Residue replacements in a minibinder against a DUF600 family protein

Our target was a DUF600 family protein, or possibly one domain of it: MHEKQEINFCLEQIFRITKALAPENNWSSIYIEGYIVGSITEVKSWYVLQNTETRIEFETFDLDYINEDTKNNNIGNFIEKLRELTYHPNKGAWYTISIEYTQNNKPLTAYNYSDIPAFEEPLPLAIYKKDLKLFPRPTEAIPSWLV

We began with this 66-residue minibinder: MKRINLEFRFPREGGLKILKIRSSDGNELTLEFSEDAEDIFDAIKEKLKASDDPFAKEIYENIFED

The two are predicted to dock like this:
């Protein structure tokens, strides 16, 4: 599978899972933020109902849904795969992915390589430094908060 | 080295800080802390280190060992 096709597959699987878990069917948009460093991933999800502009957070941490098909129903697996597929030796691996899905299935993605990811609880610097060993980047690409 | 993805979730329910950790293999571990706990990752490390649960040991090794 080519890398572009693999990226699109991962985005499609994240959409499949989040759409299945969204509490309403009449949404216009689904938003995902994924935070990942080393082996640790956190996911936040929101939907926007048709005729509104308010993002409503919903839960995607559903163990029963995952256990039906453990490998293919885990959003974190696809975020990890996306990170590996998009690693760039001059930038490293991003810490945050932002995804917007609409009903037309044209996702918009943004990657953040430099800002501290918004984990619910701050991670120790040692975890980020371990991640830099796995996903190296040039010294000038290392964020200042990680020194 | 075999890598596992560990999804962390901090639900805001009750008066406790709760961490749920889920592996790519579908295993789950729940850790509880006082509502006003500080230095959560130090507390996570100590709870995992003290546990006899093989999954807790795997989490500890994956996150905290070089």

The site centred on the target strand from I40 to V43, which paired with the binder's first strand. The target's F61 and L63 met the binder's second strand, and its stretch from E120 to P124 met a loop and the first helix. Acidic target residues, including E42, E59 and E80, dotted the surface.

All structures and binding outcomes here were computed, and none was measured. Each design was built from the best one so far, which we will call the reference, and compared with it. Replaced residues always belong to the binder.

1. Following N5E and F41Y, the target was predicted to be bound far worse than by the reference, our starting design. N5 had hydrogen-bonded to target T41 and the G76 backbone, while F41 had rested against target P122, L123, P124 and I127. The variant could not be placed reliably. A glutamate beside target E80 may have been repelled, but the two replacements were not separated.

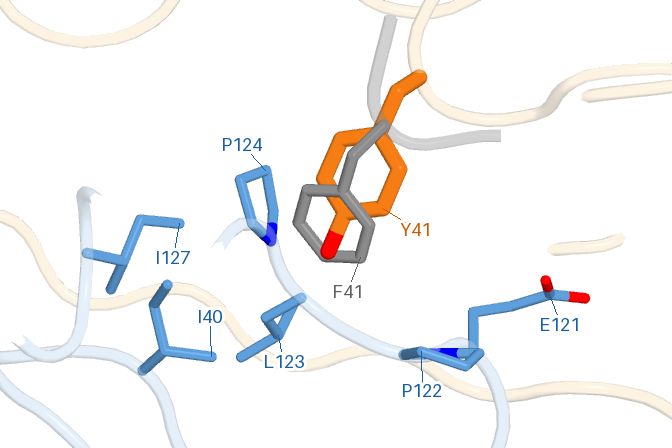
F41Y near target P122, L123 and P124, with the old side chain gray, the new one orange and target residues blue. These views use one predicted model apiece and draw its polar contacts as dashes; the text follows the consensus of the predictions, so the two can differ.

2. Benchmarked against the reference, the variant with F8R, R12K and I40Y ranked far lower for predicted binding. F8 had lain against target I40 and E42, the binder's own I40 had touched target E121, and R12 had lacked a steady partner. No trustworthy complex emerged, perhaps because arginine suited the aromatic ring's partly nonpolar surroundings poorly.

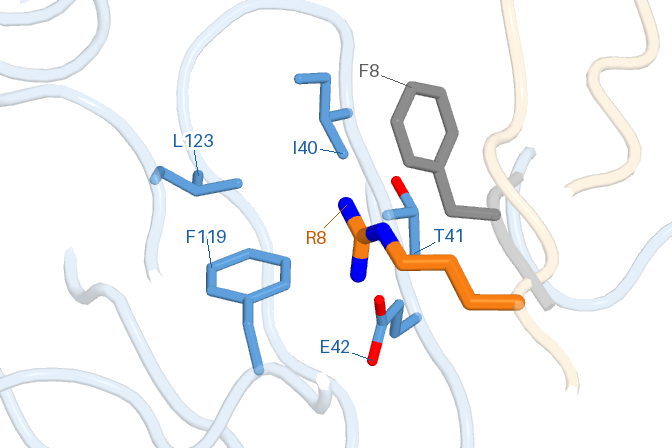
F8R, overlaid on the reference pose, with target I40, T41 and E42.

3. With R3N, R22Y and N62R, modelled recognition of the target was far poorer than in the reference. R22 had leaned on target F61 and L63, N62 had hydrogen-bonded to target S39 and K130, and R3 had only grazed target E84. With several regions altered and the new arrangement uncertain, the cause stayed open.

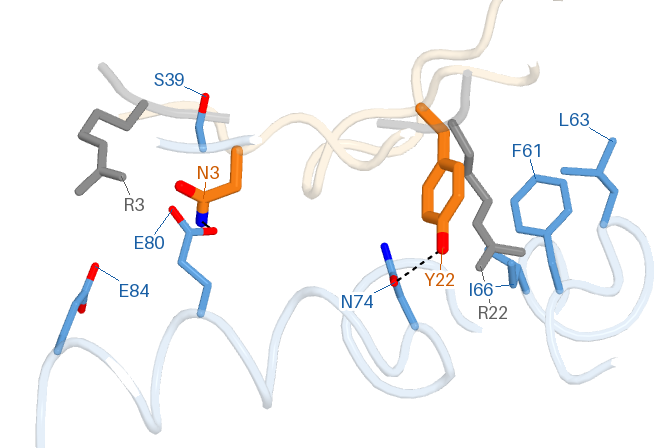
R22Y and R3N with target F61, L63, E80 and E84.

4. Next came R3N with F41Y, and predicted binding was greatly diminished. The pair altered a marginal contact with target E84 and added a hydroxyl by the nonpolar patch around target P122, leaving no dependable pose. Both replacements had appeared in earlier losses, but neither alone, so neither could be blamed individually.

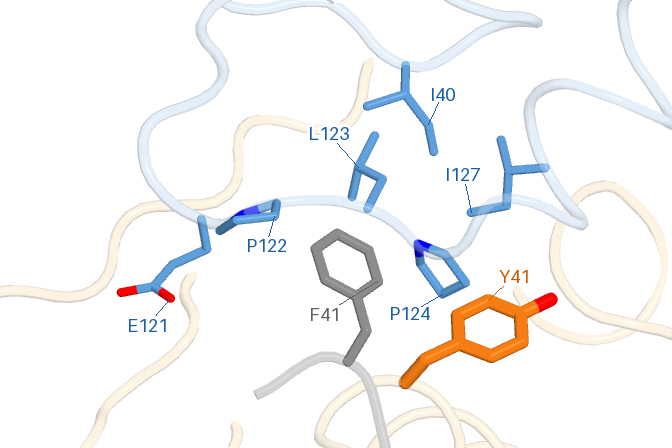
F41Y beside target I40, E121 to P124, and I127.

5. According to the model, R9S, I21Y and E65Y likely weakened binding a great deal. R9 had formed a salt bridge with target E59, I21 had brushed target F61, and the E65 backbone had hydrogen-bonded to target K130. Short, neutral serine could not keep that salt bridge, a plausible cost, although the new contacts were unresolved.

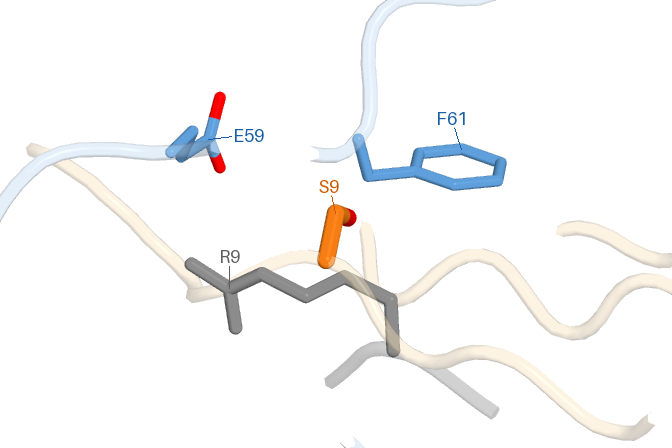
R9S with target E59 and F61.

6. After F10I, R12K and E28H, the target was expected to be held much less well than by the reference. F10 had touched target E42, E120 and E121, whereas isoleucine reached only E120. Binder F8 also lost its backbone hydrogen bond to target T41. Positions 12 and 28 had no steady contacts before or after, which suggested, without proving, that losing the ring mattered most.

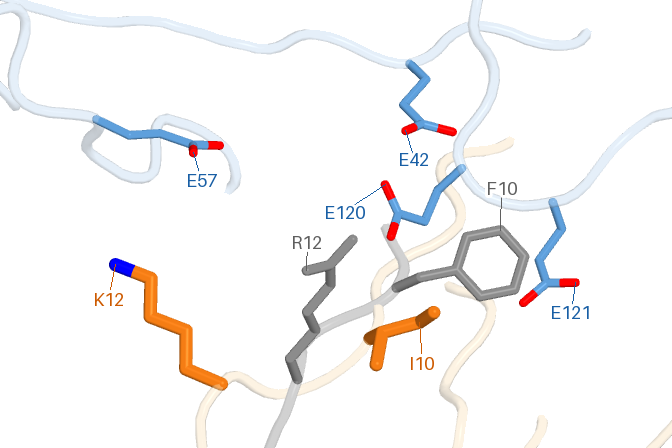
F10I and R12K with target E42, E57, E120 and E121.

7. Set against the reference, the design with R3E, R22I and N62I ranked lower for computed binding. I22 kept the contacts with target F61 and L63 and added I66. However, I62 retained only the backbone bond to target K130, losing the hydrogen bond to S39, and E3 found no stable partner. The missing bond, or reduced positive charge against an acidic surface, may have outweighed the added packing.

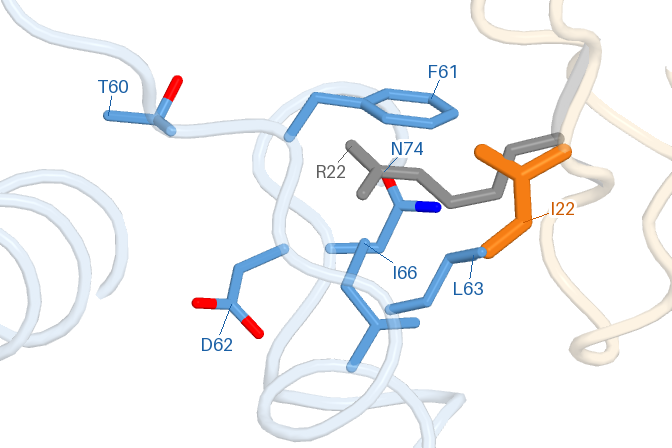
R22I among target F61, L63 and I66.

8. In the variant with F8R and R22E, predicted recognition fell far below that of the reference. One charge now replaced the ring beside target I40, and another was reversed beside target F61 and L63. Either could have disturbed nonpolar packing, but there was no credible placement to inspect.

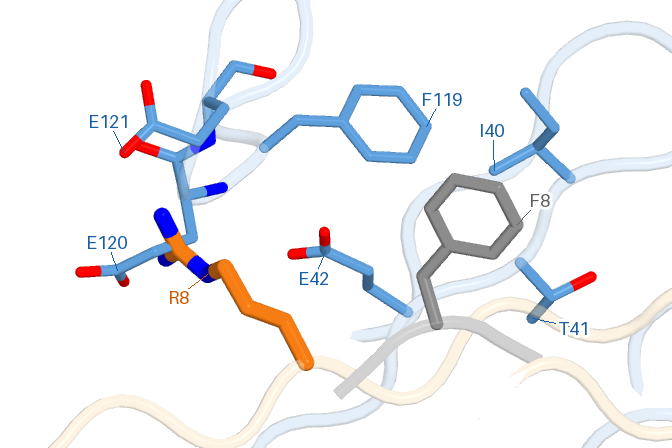
F8R, superimposed on the reference pose, near target I40, E42 and E121.

9. Here we examined F8Y, R12Q and D25N, which sharply reduced modelled binding. Only F8 had been well engaged, since R12 had no regular partner and D25 scarcely reached target T70. The binder's position became uncertain. Possibly the tyrosine hydroxyl was hard to accommodate near target I40 and E42.

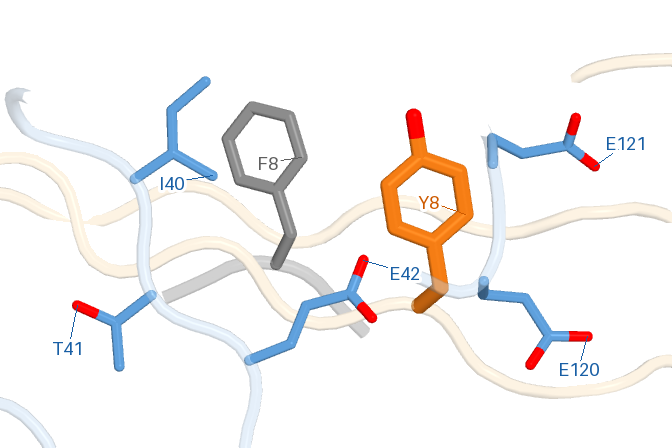
F8Y, laid onto the reference pose, with target I40, T41 and E42.

10. By the model's account, F8Y with K20R likely diminished binding severely. K20 had rested on target F61, and arginine preserved its charge, yet no reliable complex resulted. This second loss involving F8Y strengthened the suspicion about the hydroxyl without isolating it.

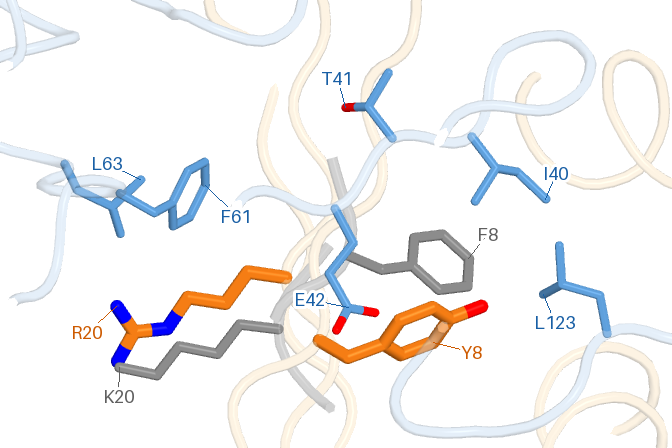
F8Y and K20R with target I40, E42 and F61.

11. Following M1H, N5L and E7K, the target was predicted to be bound better than by the reference. L5 traded asparagine's hydrogen bonds for packing against target T41 and F61. K7 kept the contact with F61 and gained a salt bridge to target E59, while H1 made no lasting contact. The pose also shifted: binder I4 now paired with the backbone of target S39 and T41, as the bonds from binder L6 to S39 and binder F8 to T41 disappeared. Nonpolar packing and complementary charge probably helped together, and this design became the reference.

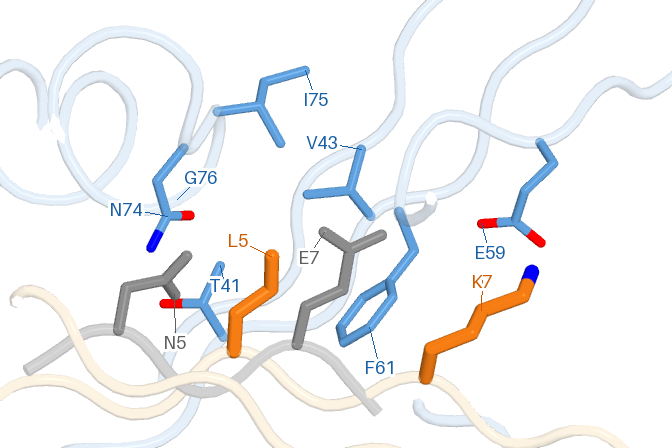
N5L and E7K near target T41, E59 and F61, with the old binder laid onto the new pose.

12. Compared with that new reference, the variant with I21E and R22P ranked far lower for predicted binding. R22 had hydrogen-bonded to the backbone of target F61 and lain against F61, L63 and N74, while I21 had only skimmed F61. No convincing pose remained. Proline lacks both arginine's reach and a backbone NH, so it may have cost those contacts and distorted the strand.

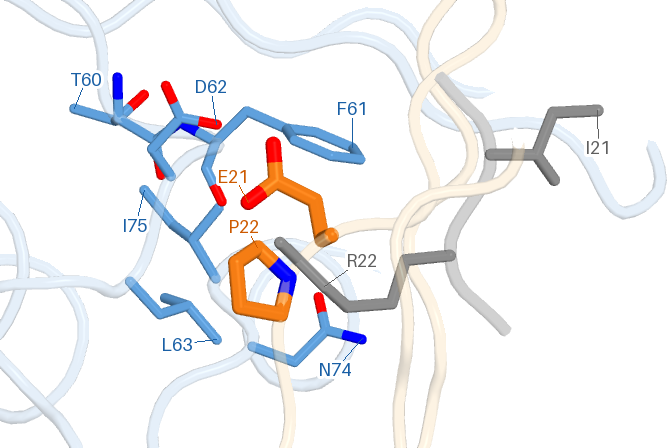
R22P and I21E, overlaid on the reference pose, with target F61, L63 and N74.

13. With L5M and D66W, computed recognition was about equal to that of the reference. M5 touched target T41, V43 and G76 in place of T41 and F61. W66 exchanged a salt bridge with target K133 for packing against G38, K130, D131 and L134. Gains and losses may have cancelled, and neither replacement was kept.

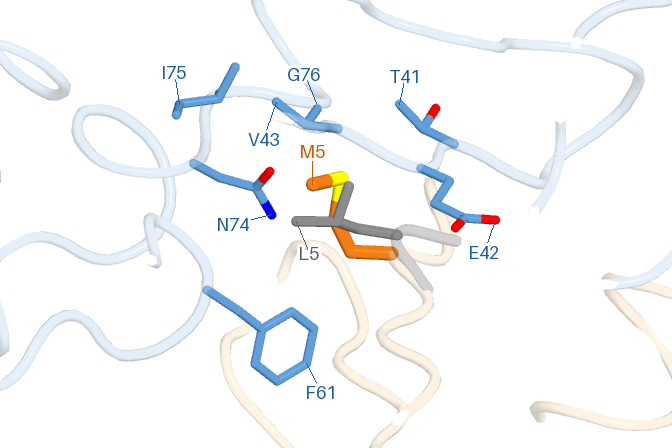
L5M among target T41, V43, F61 and G76.

14. Here we examined F41Y with E65L, and predicted binding was enhanced. Y41 met the same target residues as phenylalanine had, I40 and E121 through P124, and L65 kept the backbone hydrogen bond to target K130. The contacts therefore did not explain the gain. Both replacements entered the reference. Notice that F41Y had featured in two heavy losses, with different companions and before the pose shifted: a poor combination did not rule out each of its members.

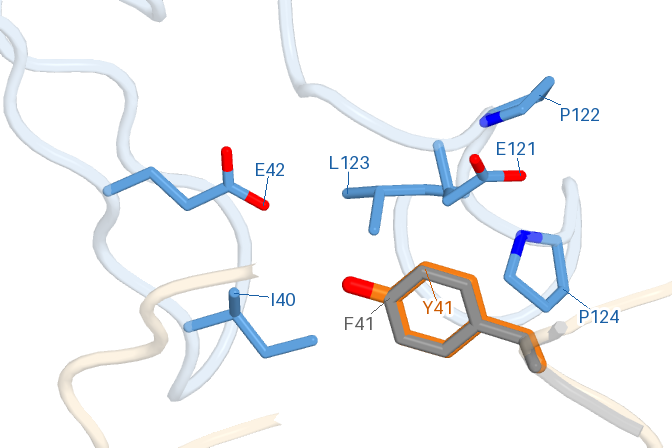
F41Y with target I40 and E121 through P124.

15. The model indicated that F8W with D25E likely diminished binding. Tryptophan kept phenylalanine's contacts with target E120 and E121 but lost E42, while residue 25 remained at the fringe near target K71. Contacts along the binder's first strand also rearranged, perhaps to accommodate the larger ring. The reference stayed as it was.

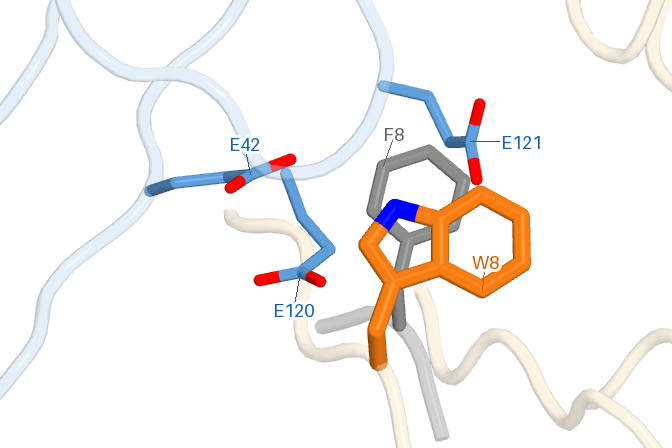
F8W with target E42, E120 and E121.

16. After R9H, Y41H and D66Y, the target was expected to be bound far more weakly than by the reference. R9 had made salt bridges to target E59 and D62, Y41 had covered the patch around target P122, and D66 had hardly reached target K130. The variant had no well-defined placement. Smaller, mostly neutral histidine may have replaced neither the charge nor the packing.

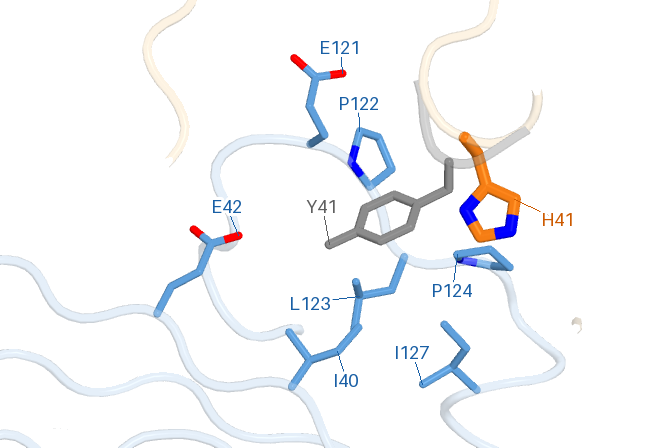
Y41H, superimposed on the reference pose, near target I40 and E121 through P124.

17. Benchmarked against the reference, the variant with R3T and I4F ranked higher for predicted binding. T3 replaced a salt bridge to target E80 with a hydrogen bond and lost a bond to the G38 backbone, but it also removed a positive charge from beside target R83. F4 preserved the backbone pairing with target S39 and T41, and binder L5 gained contact with target E42. Relief of repulsion may have contributed, though neither replacement was tested alone. Both were kept.

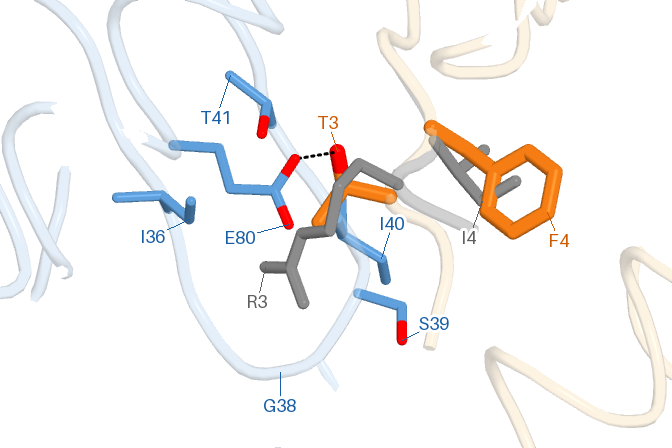
R3T and I4F with target G38, S39, T41 and E80.

Design 17 was the best overall, with a confidently modelled interface and far better predicted binding than the start. It carried M1H, R3T, I4F, N5L, E7K, F41Y and E65L: HKTFLLKFRFPREGGLKILKIRSSDGNELTLEFSEDAEDIYDAIKEKLKASDDPFAKEIYENIFLD

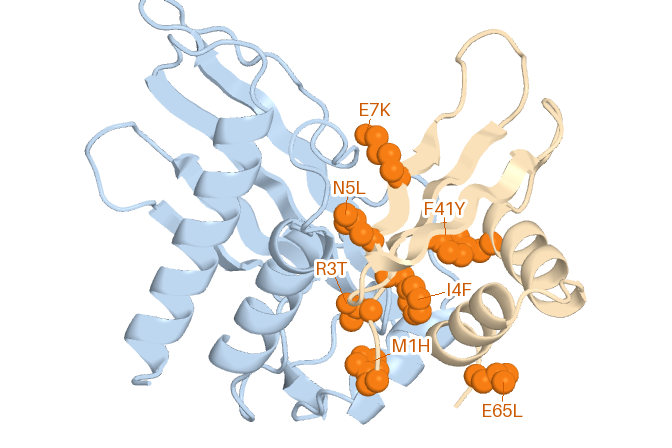
The whole final complex, with the target pale blue, the binder pale orange and side chains that differ from the start as orange spheres.

So what did this target want? The predictions favored a binder strand paired to target S39 and T41 through the backbone at positions 4 and 6. Along it, they favored a small polar residue at 3 near target E80, a nonpolar one such as leucine at 5, and positive side chains at 7 and 9 facing the acidic patch of target E59 and D62. Binder K20 and R22 laid long side chains against target F61. Aromatic rings at binder positions 8, 10 and 41 covered target E120 to P124, while binder N62 and L65 held target K130 through backbone bonds.

The predictions disfavored designs that exchanged binder F8 for a charged, hydroxylated or larger residue, removed the ring at 10 or the charge at 9, put an acid at 5, or replaced R22 or N62. Because every design combined replacements, these preferences remained inferences about individual positions.